The target is the plasmid mobilization relaxosome protein MobC from Chitinophagaceae.

Target sequence: MKNSVRENHDKRTCWCNIRLTEKEHEALFGKLKDTTYNKLSDYLRSIIFNKPVNVKVRNQSLDEFMNELIGLRQELNYLGNNFNQVVKKLNSIPPSREYLTWLGVSEDLQRQLLSKIGIIQVRIDQFSDKWLQS

Starting minibinder: GLLAAIINALFDILFNLIQLIIEEDDEDEEDEEEEREDFRILRDRLPRLREAVLNVDDPDLAEKFREIIEALMRLVERFIRR

The two are predicted to dock like this:
């Protein structure tokens, strides 16, 4: 019984050659660049034998989307906590120069909150359009 | 506070929804009904979150949260109805 999976069973000793036009060559290598394969032969074998081909762009897009959402959650919690603290401060002091300063901080935090929440809406719409099209 | 509770619930629903969508490729009929039930559980959380948003004193913030909740409701319904 062979202990190694690839020893004498899976050696590649046969050659197959094809000729391509320049346009076909460019299209083929363009497709290769969209995958996780570094070698054309690995990519072609996957196609010929109906094996799954991993696509770099899709995987990167999902990772980037998830990382953005995680960051947005952290930022919104930070902004929300600060906004609540500033509102508490405003409720505890009389109208004054200090009050006006804190009011300005409150308005800036509100604008940041609204902006970040709007980004979430845009990203949800983008995910729905991109992921759910057939 | 209220804002933190809303933010955390919103993101919890959003992350669960994304996970369900990614795992949708299961073609087993029994698994498909379980997936639809999971989407229904998420759908049922959204009206409670929408109600919590009514207690947000800032009307601009409340409206933005409501818009996201409604977008999530439309998205979840697409998967229940499919």
């Amino acid at each position: 019984m062979k202990n190694s999976v690839r020893e004498n069973h899976d050696k590649r000793t046969c050659w197959c050659n094809i000729r391509l036009t320049e346009k076909e060559h460019e299209a083929l290598f363009g497709k290769l660049k969209d995958t996780t394969y570094n070698k054309l032969s690995d990519y072609l074998r996957s196609i010929i034998f109906n094996k799954p081909v991993n696509v770099k762009v899709r995987n990167q897009s999902l990772d980037e989307f998830m990382n953005e959402l995680i960051g947005l959650r952290q930022e919104l919690n930070y902004l929300g906590n600060n906004f609540n603290q500033v509102v508490k401060k405003l409720n505890s002091i009389p109208p004054s120069r200090e009050y006006l300063t804190w009011l300005g901080v409150s308005e800036d935090l509100q604008r940041q909150l609204l902006s970040k929440i709007g980004i979430i809406q845009v990203r949800i719409d983008q995910f729905s359009d991109k992921w759910l099209q057939s | 506070g209220l804002l933190a509770a809303i933010i955390n619930a919103l993101f919890d629903i959003l992350f669960n929804l994304i996970q369900l969508i990614i795992e949708e490729d299961d073609e087993d009929e029994e698994d498909e009904e379980e997936e639809r039930e999971d989407f229904r559980i998420l759908r049922d959380r959204l009206p409670r979150l929408r109600e919590a948003v009514l207690n947000v004193d800032d009307p601009d913030l409340a409206e933005k949260f409501r818009e996201i909740i409604e977008a999530l409701m439309r998205l979840v319904e697409r998967f229940i109805r499919r």

Every structure and binding outcome described here was computed, and none was measured in an experiment.

## Variant 1: positions 22 and 64

Ile22→Tyr with Lys64→Leu was flagged as a predicted loss of affinity. In helix 1, Tyr22 kept isoleucine's contact with target Leu62 and added hydrogen bonds to target Asp63. In helix 3, Leu64 still lay against target Leu114 and Ile117 and also reached Gly118. Elsewhere, binder Glu67 gained a hydrogen bond to target Gln121, but binder Asn8 lost one to target Asn77, and binder Asp58 and Leu61 lost some packing. Those losses may have outweighed the gains.

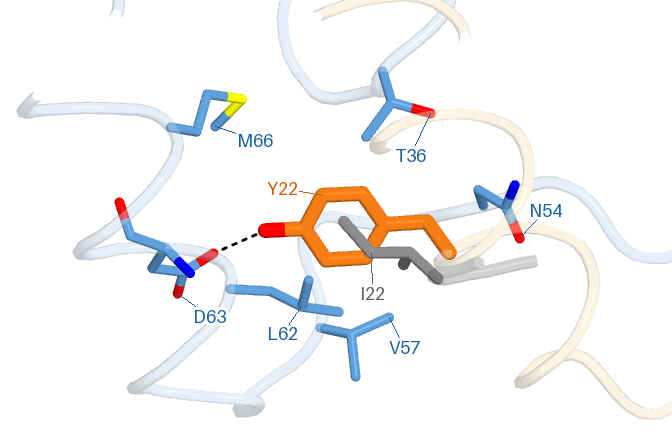
Ile22→Tyr near target Leu62, Asp63 and Met66, with the old binder laid onto the new pose (old side chain gray, new one orange, target residues blue). Throughout, dashed lines are the polar contacts of just the one model drawn; the text follows the consensus of the predictions, so the two can differ.

## Variant 2: positions 14 and 18

With Leu14→Trp and Ile18→Thr, the binder was predicted to be a far looser partner, and no reliable complex emerged. In helix 1, Leu14 had touched target Leu69 and Ile124, and Ile18 had met target Phe65, Met66 and Phe127. Tryptophan may have crowded this hydrophobic patch, or the smaller, polar threonine may have covered it poorly.

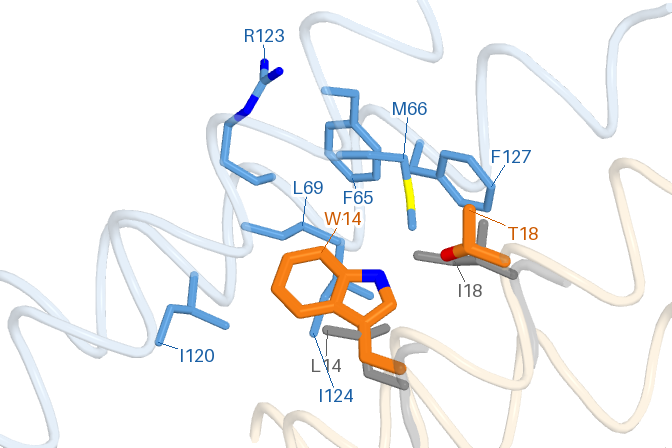
Leu14→Trp and Ile18→Thr among target Phe65, Met66, Leu69, Ile124 and Phe127.

## Variant 3: positions 11, 65 and 72

The variant combining Phe11→Val, Phe65→Leu and Leu72→Phe performed far worse in prediction than the best design so far, and its placement was uncertain. Binder Phe11 had nestled among target Leu69, Leu72, Arg73, Leu76 and Ile120, a space that valine would probably underfill. Binder Phe65 and Leu72, in helix 3, had touched target Ile117 and Ile124 respectively, so their replacements could also have contributed.

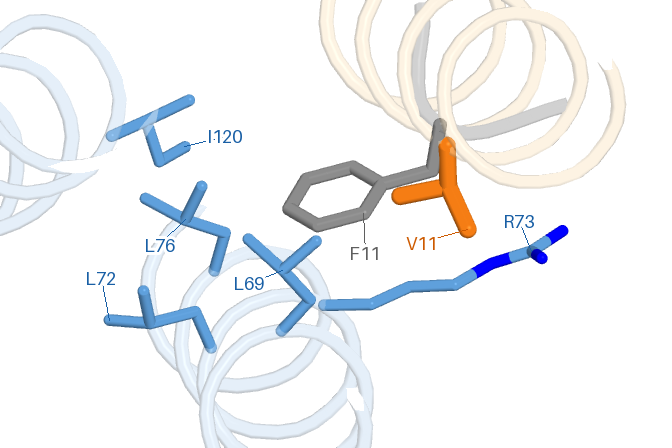
Phe11→Val, laid onto the earlier design's pose, beside target Leu69, Leu72, Arg73, Leu76 and Ile120.

## Variant 4: positions 7 and 58

With Ile7→Leu and Asp58→Lys, the binder was expected to hold the target more loosely. Leu7 preserved the helix 1 contact with target Leu76. Lys58, in a loop, still touched target Gln110 but lacked the hydrogen bond that aspartate had made. The bond from binder Asn8 to target Asn77 also vanished, and a new one from binder Lys64 to target Gln121 apparently did not compensate.

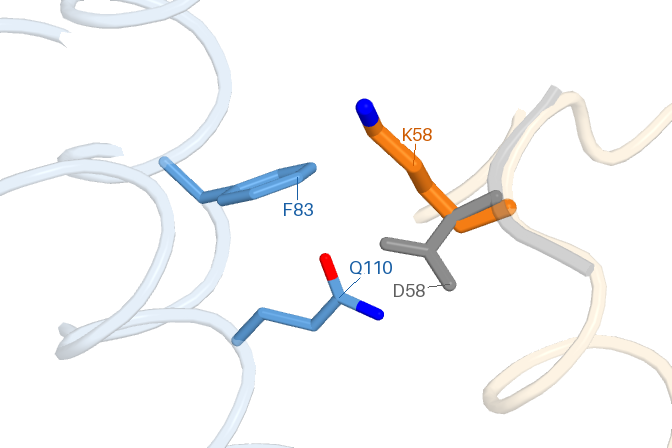
Asp58→Lys beside target Phe83 and Gln110.

## Variant 5: positions 31, 68 and 69

Asp31→Phe, Ile68→Val and Ile69→Ala together made what was probably a much worse binder, with no dependable modelled arrangement. Of these, only Ile68, in helix 3, had steadily engaged the target, at Ile117, Ile120 and Gln121. Valine may have thinned that packing, while the changes at binder Asp31 and Ile69 could have unsettled the binder's own fold.

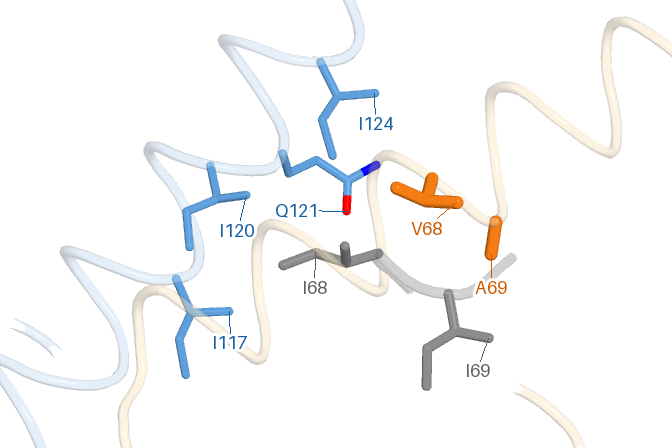
Ile68→Val and Ile69→Ala, laid onto the earlier design's pose, near target Ile117, Ile120, Gln121 and Ile124.

## Variant 6: positions 7 and 11

Ile7→Leu with Phe11→Trp was flagged for a large predicted drop in affinity and could not be placed with confidence. Leu7 had kept its contact with target Leu76 in variant 4, making tryptophan the likelier cause. Its double ring may have been too large for the space between target Leu69, Leu76 and Ile120.

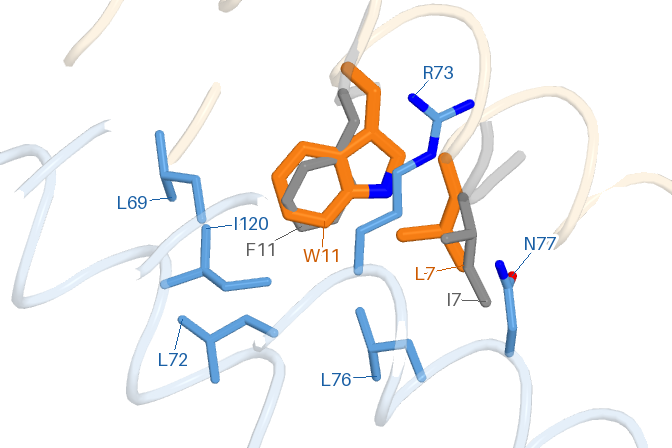
Phe11→Trp and Ile7→Leu among target Leu69, Leu72, Arg73, Leu76 and Ile120.

## Variant 7: positions 7, 11 and 71

Ile7→Ser, Phe11→Tyr and Ala71→Val were predicted to give the target a far weaker partner, with no clear binding orientation. Serine offered little to cover target Leu76, and tyrosine would bring a hydroxyl into the largely nonpolar surroundings of binder Phe11. Either could have been costly. Binder Ala71, in helix 3, had only grazed target Gln121.

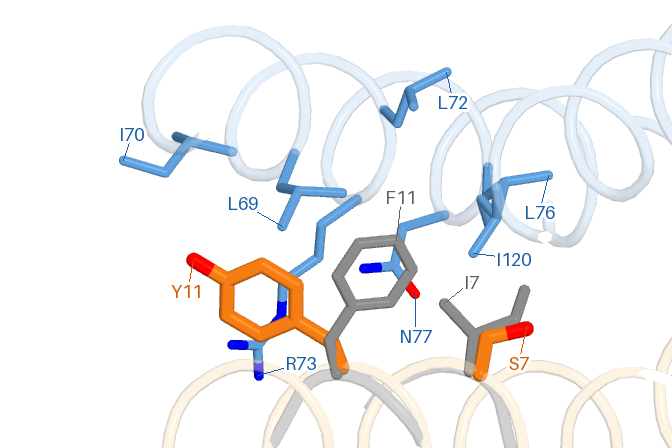
Phe11→Tyr and Ile7→Ser, laid onto the earlier design's pose, near target Leu69, Arg73, Leu76 and Ile120.

## Variant 8: positions 8 and 64

The Asn8→Trp and Lys64→Ile variant fell far below the best design so far in predicted binding and yielded no trustworthy complex. Binder Asn8 had hydrogen-bonded to target Arg73 and Asn77, an arrangement that bulky tryptophan was unlikely to reproduce. Branched isoleucine may also have fitted target Leu114 and Ile117 less well than lysine's flexible stem.

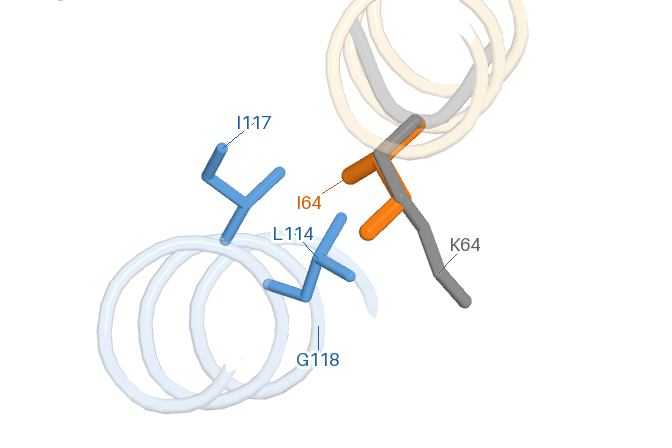
Lys64→Ile, laid onto the earlier design's pose, beside target Leu114, Ile117 and Gly118.

## Variant 9: positions 1 and 21

With Gly1→Ser and Ile21→Ala, the binder was predicted to bind more tightly. Gly1 had made no steady contact, whereas Ser1 hydrogen-bonded to target Asn84. In helix 1, Ala21 kept isoleucine's contact with target Phe127 but gave up Trp131, and binder Ile68 lost touch with target Ile117. The new bond may have outweighed the lost packing, or alanine may have suited the helix better. Both changes were carried forward.

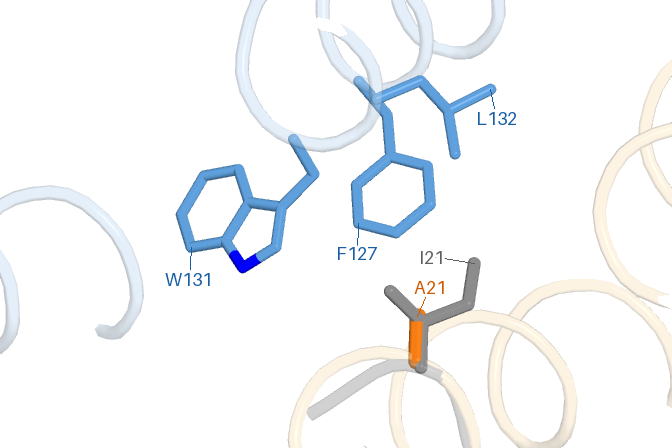
Ile21→Ala beside target Phe127, Trp131 and Leu132.

## Variant 10: positions 1, 68 and 75

Ser1→Tyr, Ile68→Lys and Leu75→Trp probably made a far poorer binder, for which no convincing complex was computed. The changes removed the serine that bonded to target Asn84, put a charge where isoleucine had met target Ile120 and Gln121, and added bulk where leucine had met target Ser128 and Leu132. Any of these could have disrupted the fit.

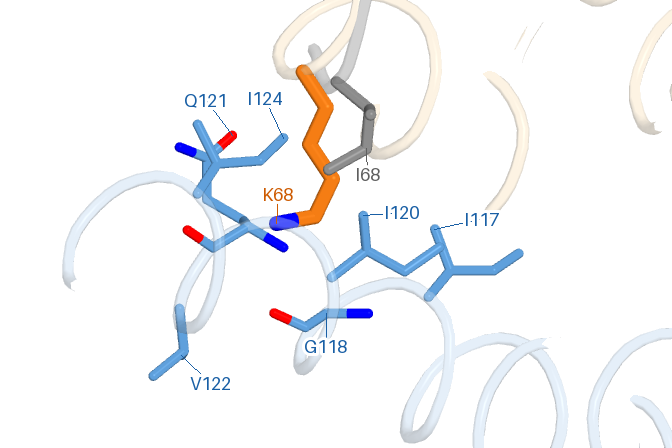
Ile68→Lys, laid onto the earlier design's pose, near target Ile117, Ile120, Gln121 and Ile124.

## Variant 11: positions 21 and 79

Ala21→Gly with Phe79→His was flagged as a predicted decline in affinity. Gly21 lost alanine's contact with target Phe127 and only brushed Leu132. At the end of helix 3, His79 scarcely reached target Leu132, which phenylalanine had rested against. Both changes reduced hydrophobic contact, and glycine may also have weakened helix 1.

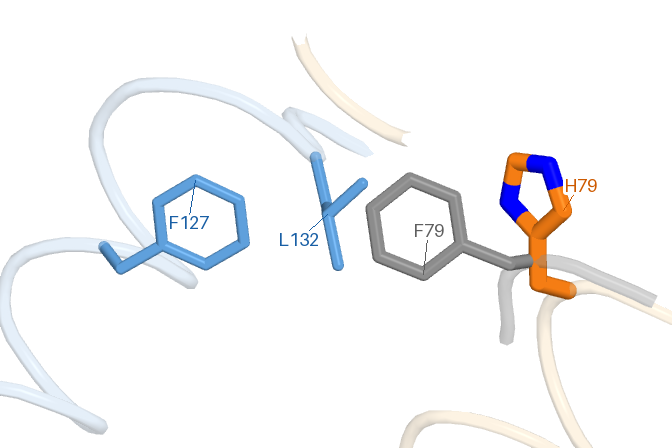
Phe79→His beside target Phe127 and Leu132.

## Variant 12: positions 3, 58 and 61

Leu3→Asp, Asp58→Phe and Leu61→Arg were expected to leave the target with a much looser partner, and the complex was poorly defined. Binder Leu61, in helix 3, had sat against target Phe83, Leu113 and Leu114, an unwelcoming setting for a charge. Phenylalanine at 58 could not hydrogen-bond to target Gln110 as aspartate had. Binder Leu3 had only skimmed target Gly80, Phe83 and Asn84.

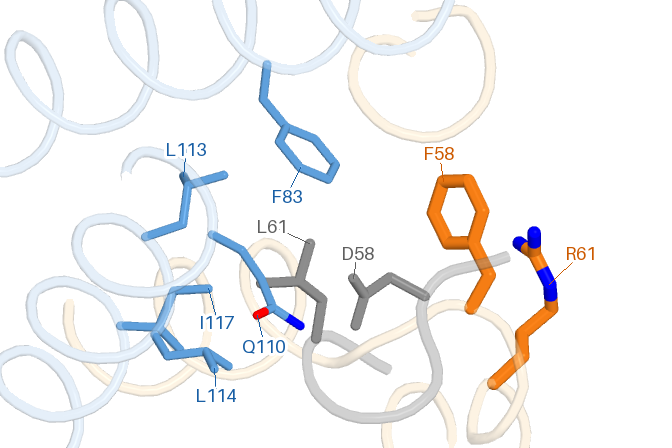
Leu61→Arg and Asp58→Phe, laid onto the earlier design's pose, near target Phe83, Gln110, Leu113 and Leu114.

## Variant 13: positions 15 and 58

The Phe15→Leu and Asp58→Glu variant was computed to perform far worse than the best design so far, with no settled position on the target. In helix 1, Phe15 had spread across target Met66, Leu69, Ile70 and Arg73, and leucine would probably cover less. Glutamate kept the charge at 58, but its extra length may have spoiled the bond to target Gln110.

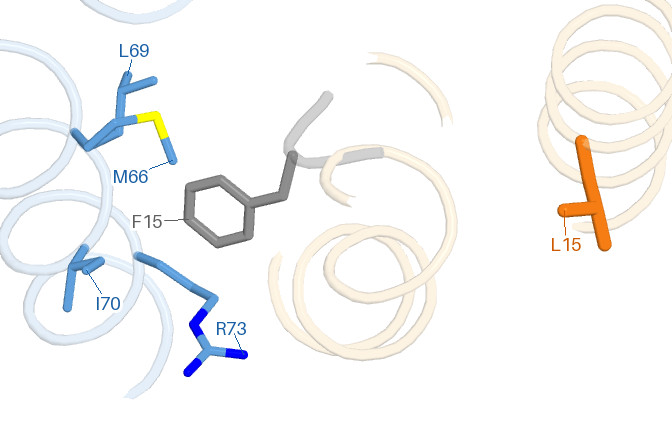
Phe15→Leu, laid onto the earlier design's pose, beside target Met66, Leu69, Ile70 and Arg73.

## Variant 14: positions 1 and 71

With Ser1→Arg and Ala71→Met, the modelled binder held the target more loosely. Met71 reached much further than alanine, lying against target Gln121, Ile124 and Asp125, and nearby binder residues gained contacts too. However, Arg1 lost serine's hydrogen bond to target Asn84, and binder Leu61 parted from target Phe83. Those losses may have dominated, and methionine offered little to the polar groups beside it.

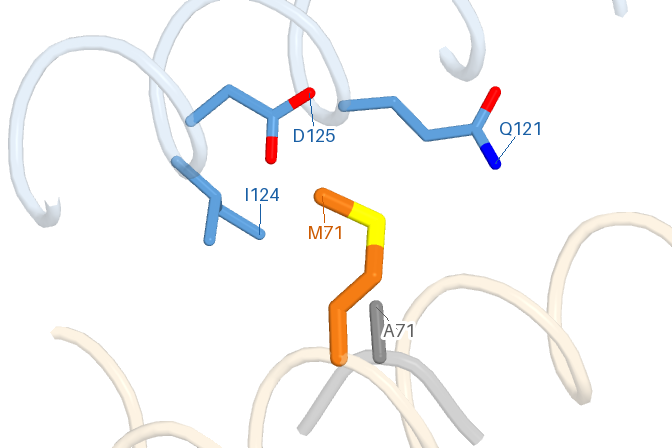
Ala71→Met beside target Gln121, Ile124 and Asp125.

## Variant 15: positions 8, 25 and 71

Asn8→Asp, Asp25→Lys and Ala71→Gln probably made a better binder, according to the prediction. Asp8 kept asparagine's hydrogen bond to target Asn77 and formed a salt bridge with target Arg73. Where alanine had hardly reached the target, Gln71 lay against its Gln121 and Ile124 and hydrogen-bonded to the Gln121 backbone and to Asp125. Binder Lys64 also gained a bond to target Gln121, while loop position 25 made no steady contact before or after.

The new polar pairings plausibly explained the gain, although no change was tested alone. All three were carried forward.

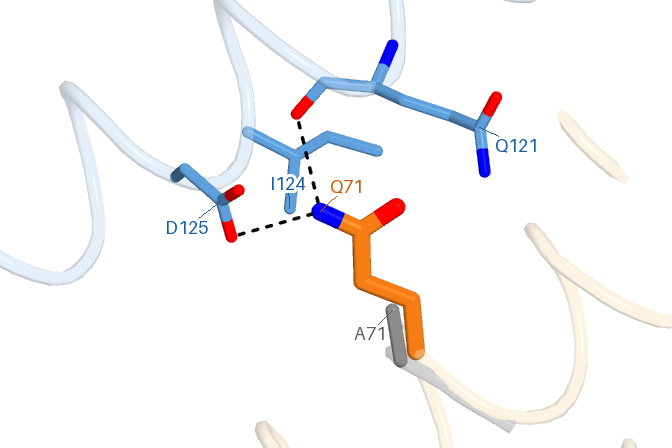
Ala71→Gln beside target Gln121, Ile124 and Asp125.

## Variant 16: positions 67 and 79

Glu67→Arg with Phe79→Trp was flagged as a predicted weakening of binding. In helix 3, Arg67 only grazed target Gln121, as glutamate had, and Trp79 touched target Phe127 and Leu132, as phenylalanine had. These contacts did not explain the result. The cost may have come indirectly, since binder Lys64 lost its hydrogen bond to target Gln121 and binder Gln71 lost its packing there.

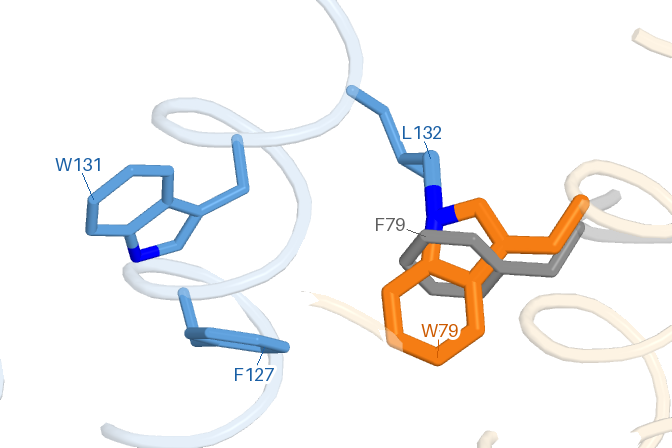
Phe79→Trp beside target Phe127, Trp131 and Leu132.

## What the target wants from a binder

The best design overall was variant 15, which carried Gly1→Ser, Asn8→Asp, Ile21→Ala, Asp25→Lys and Ala71→Gln. It was predicted to bind far better than the starting design, through a confidently modelled interface.

Final sequence: SLLAAIIDALFDILFNLIQLAIEEKDEDEEDEEEEREDFRILRDRLPRLREAVLNVDDPDLAEKFREIIEQLMRLVERFIRR

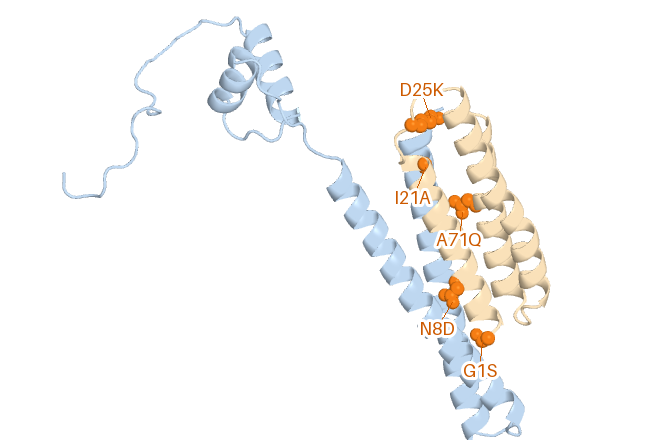
The whole final complex, with the target pale blue, the binder pale orange and the side chains that differ from the start as orange spheres.

The predictions favored keeping the hydrophobic faces of helices 1 and 3. Binder Phe11 and Phe15 supplied aromatic rings around target Leu69, and binder Phe79 did so at target Phe127 and Leu132. Binder Ile7, Leu14, Ile18, Leu61, Ile68 and Leu72 supplied medium-sized aliphatic side chains, while alanine was enough at position 21.

Around that core, the predictions favored matched polar partners: binder Ser1 for target Asn84, binder Asp8 for target Arg73 and Asn77, binder Asp58 for target Gln110, binder Lys64 for target Gln121, and binder Gln71 for target Gln121 and Asp125.

Because changes always came in groups, the warnings attached to single positions remained inferences. The predictions argued against replacing binder Phe11, Phe15, Asp58 or Phe79, putting charges at binder positions 61 or 68, enlarging binder Leu14, or giving up a well-placed hydrogen bond for extra bulk.